Design review of a minibinder against a baseplate protein

Target, a baseplate protein or one domain of it: MAEDHDFLGKGWKYPMTERTKKSEAGGEDSIAQSILIIIGTMKGERVMRPRFGCDIHKIIFELKNKRTYHTAERYVREALEEWEPRIGNIKVKATPDPDQDSRINISIDYTVIDTNTQRNLVYPFYISG

Starting binder, 63 residues: NSHMKAFIKILEEAIKNGLSIEEVKELFEKEGHIDLFYSYENMAKDGISKEKQLEIARKRLAQ

The predicted pose of the binder on its target:
Amino acid sequence: MAEDHDFLGKGWKYPMTERTKKSEAGGEDSIAQSILIIIGTMKGERVMRPRFGCDIHKIIFELKNKRTYHTAERYVREALEEWEPRIGNIKVKATPDPDQDSRINISIDYTVIDTNTQRNLVYPFYISG
Amino acid sequence: NSHMKAFIKILEEAIKNGLSIEEVKELFEKEGHIDLFYSYENMAKDGISKEKQLEIARKRLAQ
Repeated sequence: MAEDHDFLGKGWKYPMTERTKKSEAGGEDSIAQSILIIIGTMKGERVMRPRFGCDIHKIIFELKNKRTYHTAERYVREALEEWEPRIGNIKVKATPDPDQDSRINISIDYTVIDTNTQRNLVYPFYISG
Repeated sequence: NSHMKAFIKILEEAIKNGLSIEEVKELFEKEGHIDLFYSYENMAKDGISKEKQLEIARKRLAQ
């Protein structure tokens, strides 16, 4: 009973504000959001930061083949290496979705450097070719 | 990684001179790396100090 939900629930004794949590341990959610922003931003889209973003949007009309997948992998890895210093050991694998011809699943493995925590994120990318 | 080396160099100067965020932005511009200011600003919004950012960047470069 004493080791029950009341003891475990006392994590709320320091009710971590979302900001405080993100500044220390919760920064992983902010990092994931940054990854999505970087990949989702076409280079040149931001007038004041024309080099910021990812080149993956250049392949939207390419054929689905090994060359296209390797190009996507390279573009994503390079963008994350350039723009998100909080992560390292970035490994990207692009594979066709077995059920959706227009979808490529981009799996991103990364390490949160400050906590040495392994994480994974899957980004769906849609291609017309 | 040339971007990470540039980021580290700019942070070292910013810390040495106690620069404000606007002065840090100007330093990134002066060094020809205004796009990298995104990384500084993004971490600063999460409450990560210049010193902590430098520590992270150095760890990243050592990998």

The site on the target combines a nonpolar patch (Ile37, Ile38, Phe52, Trp83, Pro85) with charged side chains, including Arg49, Arg51, Arg86 and Asp114, and accessible backbone from Glu81 to Ile87. The binder lays helix 3 across the patch, while helix 1 meets target Glu82, Trp83 and Pro85, and helix 4 reaches toward target Ile113. None of these binders has been made or assayed, so all structures and outcomes are computed. Each round mutates the current lead, initially the starting binder, and is judged against it.

Round 1 is p.Asp35Gln, and the modelled interface deteriorates sharply. Binder Asp35, on helix 3, lies against target Arg49, Arg51 and Trp83, engaging Arg51 through both a salt bridge and a hydrogen bond to its backbone. The glutamine variant has no reliable predicted placement. An amide can hydrogen-bond but carries no charge, which suggests that this arginine-rich spot wants an acid.

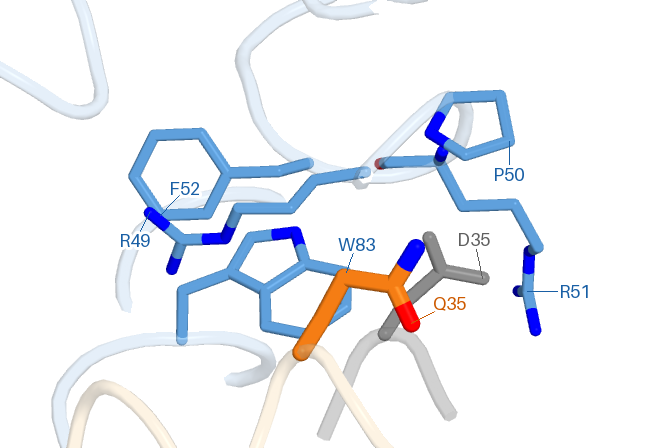
Binder p.Asp35Gln near target Arg49, Arg51 and Trp83, with the old side chain gray, the new one orange and target residues blue. Each close-up shows one of several predicted models, with close polar atoms joined by dashes; only those that persist from model to model count as bonds in the text.

Round 2 combines p.Glu41Trp + p.Arg60Asp, giving a far poorer modelled interface. Binder Glu41 on helix 3 pairs with target Arg49, and binder Arg60 on helix 4 hydrogen-bonds to the backbone of target Glu81, Glu84 and Ile87. No dependable pose remains. Aspartate cannot donate to backbone carbonyls and tryptophan cannot form a salt bridge, so either could be responsible.

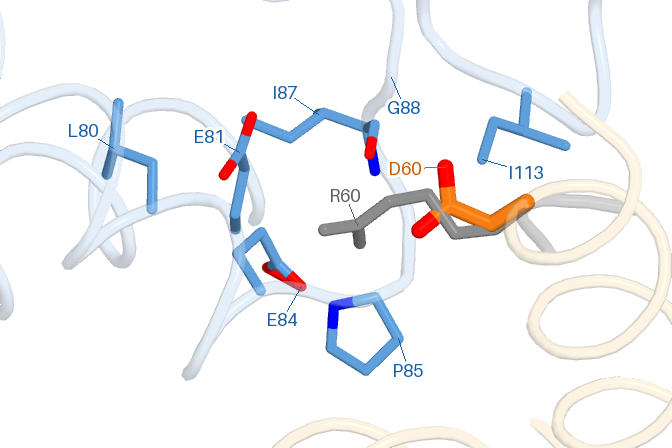
Binder p.Arg60Asp, overlaid on the lead's pose, near target Glu81, Glu84 and Ile87.

With p.Asn42Gln + p.Asp46Leu in round 3, the modelled interface again deteriorates badly. In the lead's helix 3, Asn42 hydrogen-bonds to target Ser34, while Asp46 hydrogen-bonds to target Ser30 and forms a salt bridge with target Arg86. The variant's position is uncertain. Leucine can supply neither of the aspartate's polar interactions, though the longer amide at 42 may also matter.

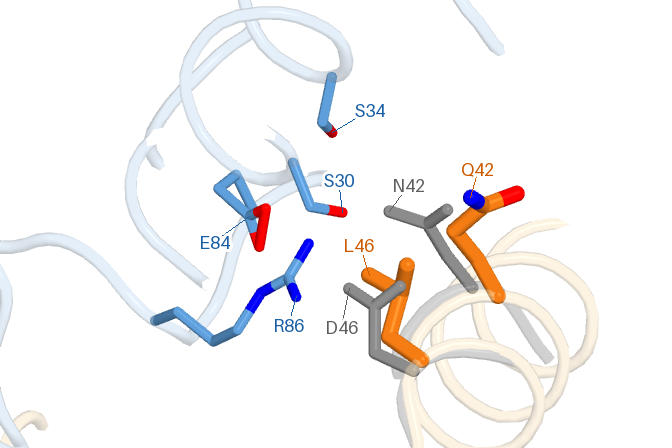
Binder p.Asn42Gln + p.Asp46Leu, overlaid on the lead's pose, near target Ser30, Ser34 and Arg86.

Round 4 makes p.His3Asn + p.Asn42Thr + p.Asp46Ala + p.Arg60Lys. The deterioration in the modelled interface is large. Binder His3, on helix 1, starts out against target Glu82 and Trp83, with a hydrogen bond to target Arg51. The variant does not settle into a trustworthy pose, and blame cannot be divided, although alanine at 46 again removes the acid facing target Arg86.

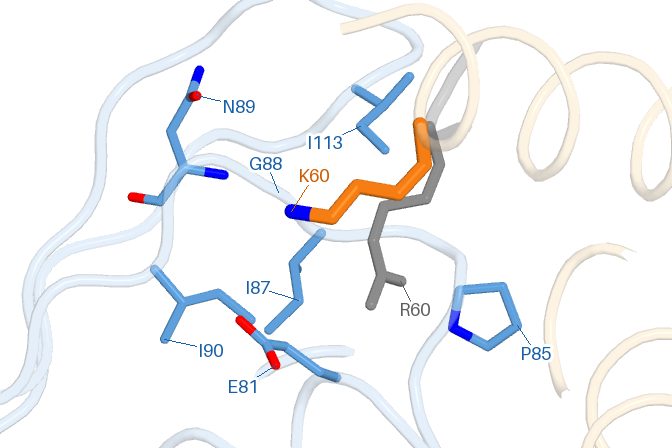
Binder p.Arg60Lys, overlaid on the lead's pose, near target Glu81, Pro85 and Ile87.

In round 5, p.Phe7Leu + p.Glu41Gln leaves the modelled interface about level. Leucine on binder helix 1 rests on target Pro85 as phenylalanine does. Binder Gln41 replaces the salt bridge to target Arg49 with a hydrogen bond, and binder His3 gains one to the backbone of target Glu82. Neither the ring at 7 nor the charge at 41 appears essential. The current lead stays.

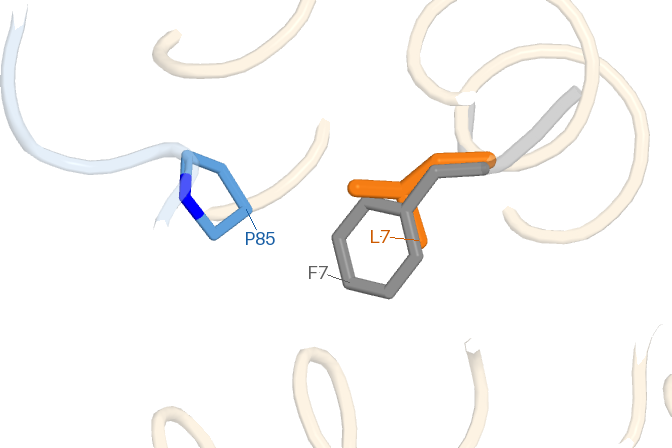
Binder p.Phe7Leu beside target Pro85.

Round 6 tries p.Ser39His alone, and the modelled interface deteriorates severely. Binder Ser39, on helix 3, hydrogen-bonds to the backbone of target Trp83 and sits against target Pro85. With histidine, the complex cannot be placed with confidence. A small hydroxyl suits such a close approach to backbone, and the ring is probably too bulky.

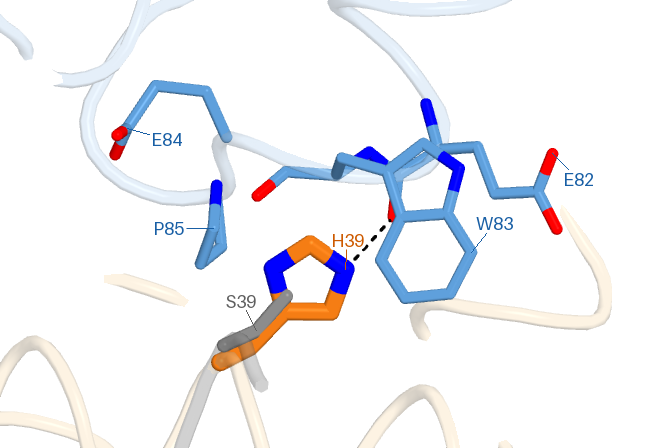
Binder p.Ser39His near target Trp83, Glu84 and Pro85.

Round 7 introduces p.His33Tyr, and the modelled interface improves. Position 33, in the binder loop before helix 3, makes no persistent contact with the target as either residue. Farther off, binder Ile56 gains packing against target Ile113, but the contacts do not really explain the result. Tyr33 is carried forward in the current lead.

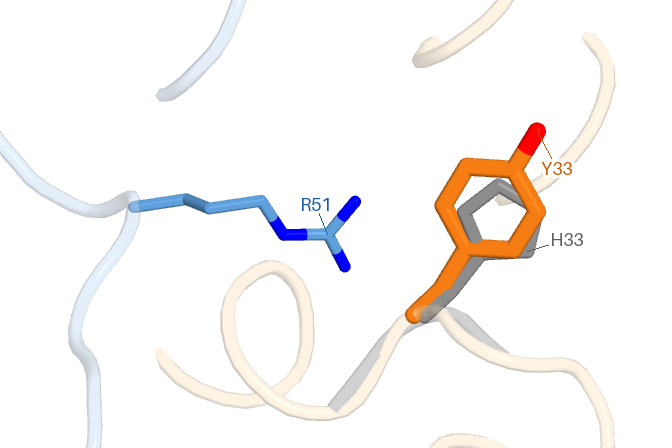
Binder p.His33Tyr with target Arg51.

Round 8, p.Glu41Ser + p.Ile56Thr, produces a much worse modelled interface. Binder Ser41 no longer reaches target Arg49. On helix 4, binder Ile56 lies on target Arg86 and Ile113; threonine keeps Ile113 and adds packing and a hydrogen bond to target Asp114, but leaves Arg86. Binder Glu55 also loses its unfavorable proximity to Asp114. These apparent gains seem not to repay the contacts lost with the target arginines.

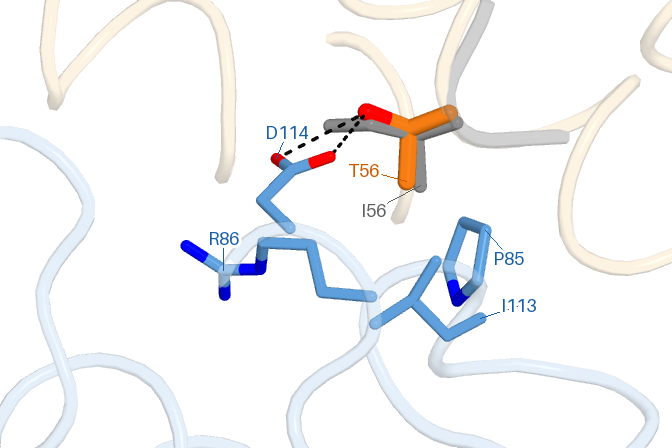
Binder p.Ile56Thr near target Arg86, Ile113 and Asp114.

For round 9 the mutations are p.Ile34Trp + p.Asp46Glu + p.Arg60Glu + p.Gln63Arg, and the modelled interface deteriorates steeply. In the lead, Ile34 on helix 3 has no lasting target contact, and terminal Gln63 only grazes target Gly88, Asn89 and Ile113. No reliable pose emerges. Glutamate at 60 would put an acid by target Glu81 and backbone carbonyls, a plausible cause, so this round cannot show whether glutamate is tolerated at 46.

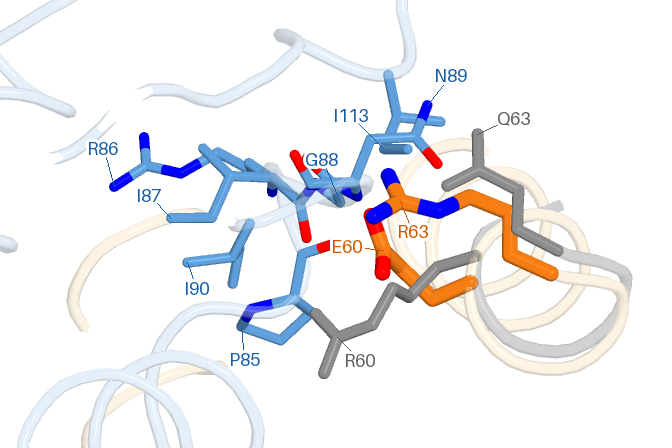
Binder p.Arg60Glu + p.Gln63Arg, overlaid on the lead's pose, near target Ile87, Gly88, Asn89 and Ile113.

Round 10 pairs p.Glu41Ala + p.Asp46Asn, at a heavy cost to the modelled interface. The variant lacks a dependable placement, and the binder acids that pair with target Arg49 and Arg86 are both gone. Asparagine nearly preserves aspartate's shape, hinting that charge matters at 46, but the alanine prevents a clean reading.

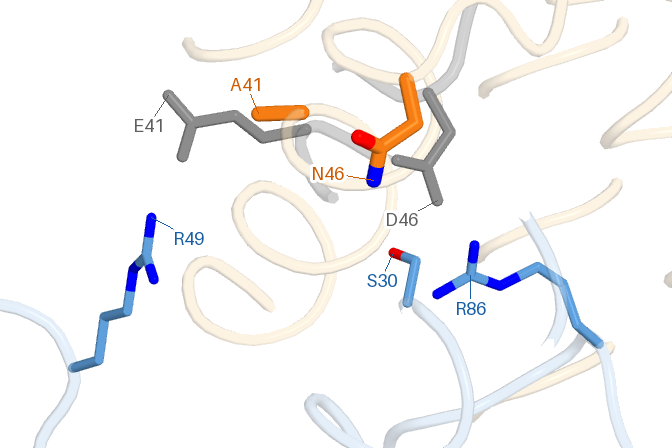
Binder p.Asp46Asn + p.Glu41Ala, overlaid on the lead's pose, near target Ser30, Arg49 and Arg86.

In round 11, p.Lys59Ile makes the modelled interface deteriorate, though less drastically. Both residues pack against target Ile113 from binder helix 4, but the neighboring binder Ile56 loses its own contact with Ile113. Lysine's flexible chain may fit here better than a branched one, and its charge may suit nearby target Asp114. A more hydrophobic residue is not automatically a better partner for an isoleucine.

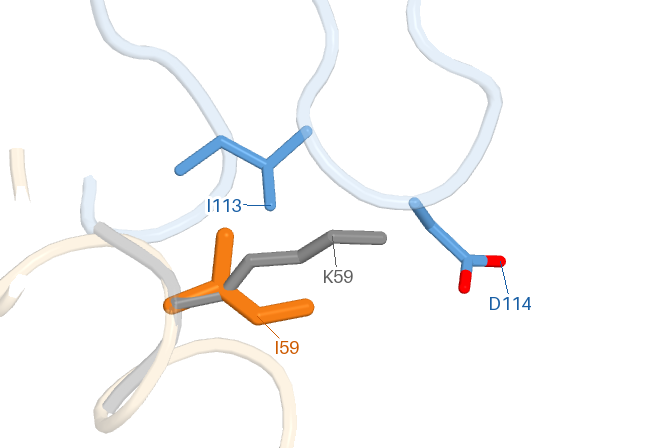
Binder p.Lys59Ile near target Ile113 and Asp114.

Round 12 brings p.His3Phe + p.Gly32Trp + p.Asp35Phe + p.Tyr38Gln, and the modelled interface comes out far worse. In the lead, Tyr38 on helix 3 hydrogen-bonds to target Ser34 and packs against target Ile38, Arg49 and Phe52, while loop residue Gly32 makes no regular contact. The variant's pose is unresolved. Losing the acid at 35 echoes round 1, but the missing ring at 38 or the added bulk at 3 and 32 could contribute.

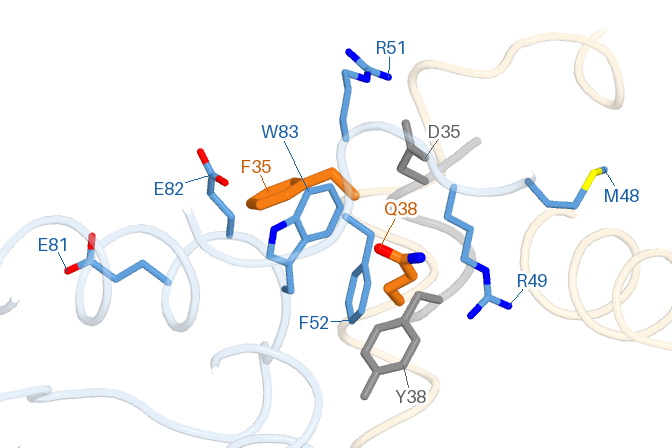
Binder p.Asp35Phe + p.Tyr38Gln, overlaid on the lead's pose, near target Arg49, Arg51, Phe52 and Trp83.

Round 13 is p.Ile48Glu + p.Lys52Ser + p.Arg60Gly + p.Gln63Glu. The modelled interface deteriorates greatly. Binder loop position 48, previously just brushing target Arg86, now puts a negative charge near target Asp114, while binder Ser52 gives up the lysine's salt bridge to that same aspartate. Binder Gly60 loses arginine's hydrogen bonds to the target backbone, Glu63 remains marginal, and Ile56 shifts from target Ile113 to Asp114. Lost polar contacts and added repulsion probably act together.

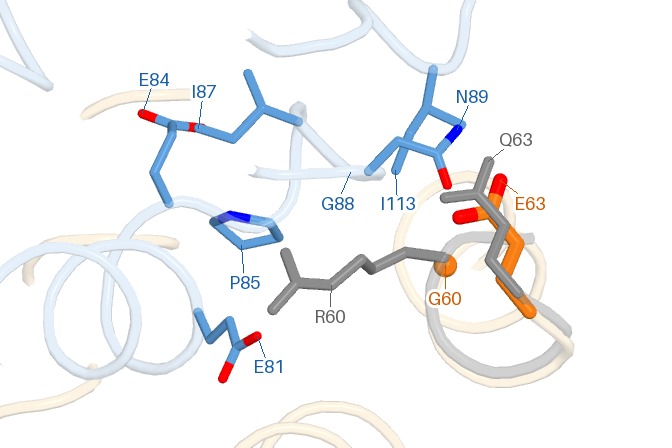
Binder p.Arg60Gly + p.Gln63Glu near target Glu81, Glu84, Ile87, Asn89 and Ile113.

Round 14 makes the single mutation p.Asp46Gln, and the modelled interface deteriorates dramatically. With no convincing pose left, this isolates a position previously changed only in company. Glutamine is longer than aspartate and neutral, so the inference is that target Ser30 and Arg86 need a partner of the right charge, the right reach, or both.

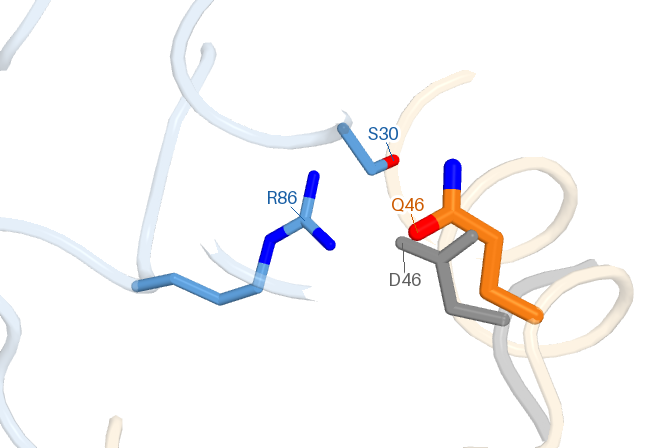
Binder p.Asp46Gln, overlaid on the lead's pose, near target Ser30 and Arg86.

Under p.Glu41Lys + p.Asn42Asp in round 15, the modelled interface suffers a major decline. The variant cannot be positioned reliably. Binder Lys41 would face target Arg49 with a like charge, and binder Asp42 turns the neutral partner of target Ser34 into an acid close to target Glu84. Either could be repulsive.

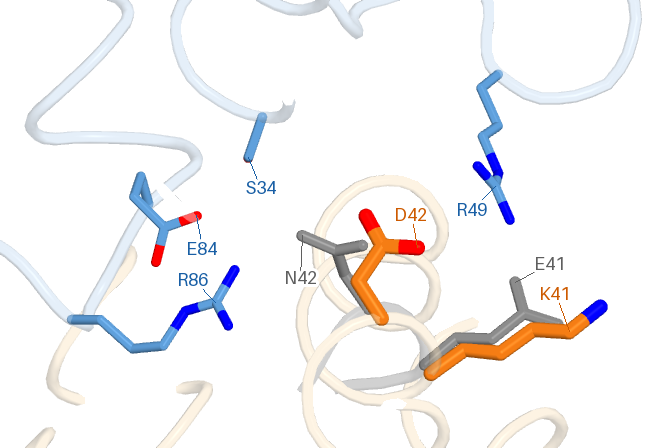
Binder p.Asn42Asp + p.Glu41Lys, overlaid on the lead's pose, near target Ser34, Arg49, Glu84 and Arg86.

Round 16 joins p.Asp35Glu + p.Arg60Lys, and the modelled interface improves. Binder Glu35 keeps the aspartate's contacts, reaches target Phe52, and forms the salt bridge to target Arg51 that Asp35 makes in the starting binder but not in the Tyr33 lead. Binder Lys60 retains hydrogen bonds to the backbone of target Glu84 and Ile87, trades the one to Glu81 for a salt bridge, and adds packing on Pro85.

Elsewhere, binder Glu41 loses its bridge to target Arg49, binder Lys25 comes near that like-charged arginine, and binder Ile56 leaves target Ile113. Keeping each charge while adjusting its reach apparently outweighs these costs, though neither mutation can be credited alone. The result also suggests that Lys60 was not by itself the trouble in round 4. Both mutations enter the current lead.

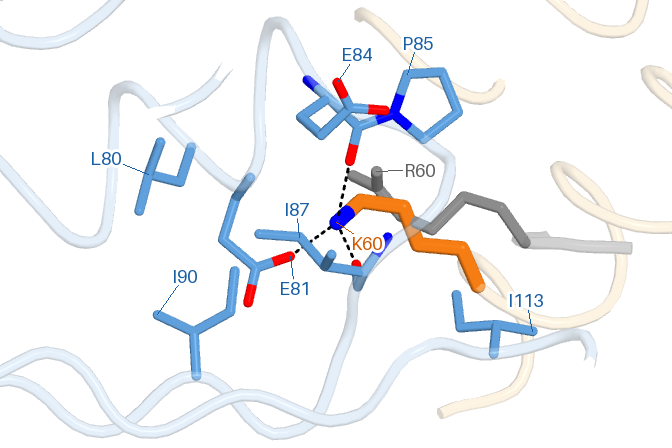
Binder p.Arg60Lys near target Glu81, Glu84, Pro85, Ile87 and Ile113.

Round 17 tests p.Tyr38Phe, with no appreciable change in the modelled interface. Without its hydroxyl, the binder ring loses the hydrogen bond to target Ser34 but packs on Ser34 and Ile37 as well as Ile38 and Phe52. Binder Asn42 also lets go of Ser34, and binder Ile56 touches target Asp114. Broader packing seems to balance the lost hydrogen bonds, and the current lead is retained.

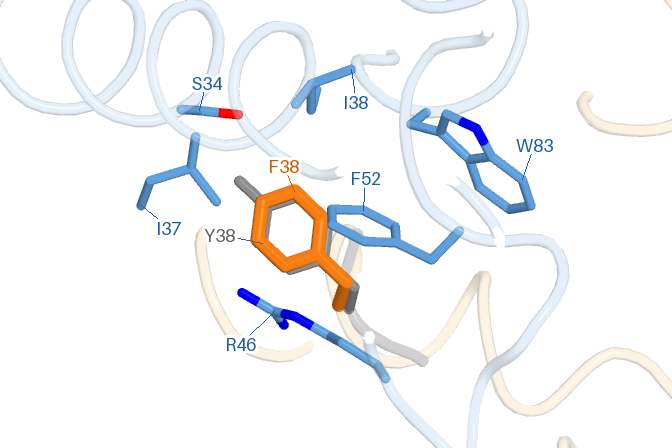
Binder p.Tyr38Phe among target Ser34, Ile37, Ile38 and Phe52.

Round 18 applies p.Asn1Ser + p.His3Asn + p.Tyr38Phe + p.Asn42Ser, and the modelled interface improves. Binder Ser1 lightly touches target Glu81, where asparagine made no consistent contact. Binder Asn3 gives up packing on target Trp83 but stays against Glu82 and hydrogen-bonds to its backbone. Binder Phe38 packs as in round 17, and Ser42 exchanges the hydrogen bond to target Ser34 for glancing contact with Ser30 and Arg86. Since Phe38 alone made little difference, the gain presumably involves the other mutations, separately or together with it. All four are kept.

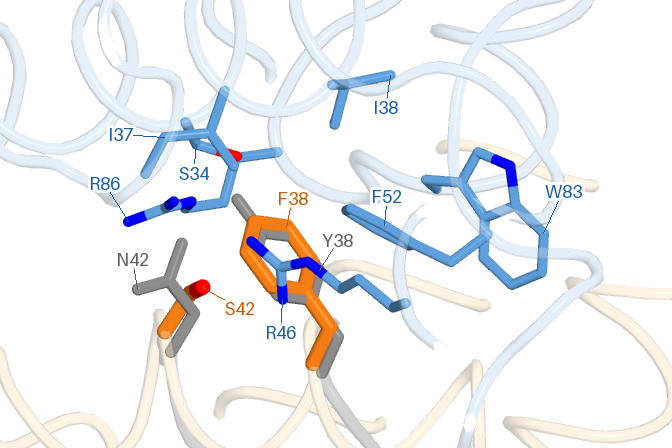
Binder p.Tyr38Phe + p.Asn42Ser near target Ser34, Ile37, Ile38, Phe52 and Arg86.

That design is the best overall, with a confidently modelled interface far better than the starting one. It carries p.Asn1Ser + p.His3Asn + p.His33Tyr + p.Asp35Glu + p.Tyr38Phe + p.Asn42Ser + p.Arg60Lys.

Final binder: SSNMKAFIKILEEAIKNGLSIEEVKELFEKEGYIELFFSYESMAKDGISKEKQLEIARKKLAQ

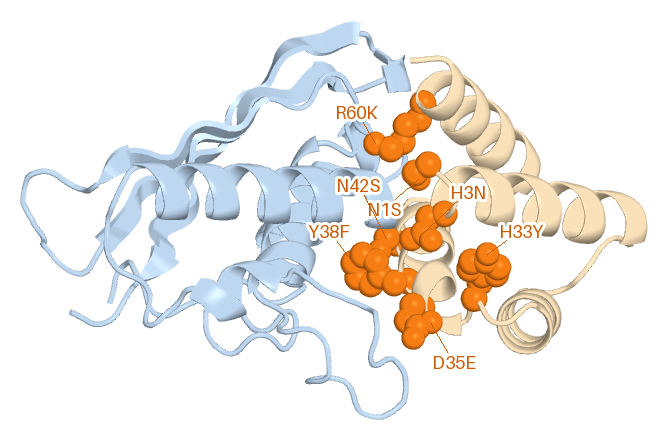
The whole final complex, with the target pale blue, the binder pale orange and side chains that differ from the start as orange spheres.

For this target, the predictions favor a helix 3 with an acid at binder position 35 facing target Arg51, a small hydroxyl at 39 against the backbone of target Trp83, and aspartate at 46 for target Ser30 and Arg86. Single mutations support the importance of each of these positions. An aromatic ring at binder 38, tyrosine or phenylalanine, covers target Ile38 and Phe52, while binder Met4, Phe7, Leu36 and Met43 supply nonpolar packing around target Trp83 and Pro85. Tyrosine is preferred to histidine at binder 33 for unclear reasons.

On helix 4, the models favor a long, positive hydrogen-bond donor at 60 for the target backbone at Glu84 and Ile87, and lysine at 59 beside target Ile113. Binder Lys52 opposite target Asp114 and Ile56 on target Arg86 look worth keeping, on the weaker evidence of combined mutations. Binder positions 3, 7, 41 and 42 accept some conservative changes. The predictions argue against neutralizing binder 35 or 46, putting bulk at 39, placing an acid or glycine at 60, or adding like charges beside target Arg49 and Asp114.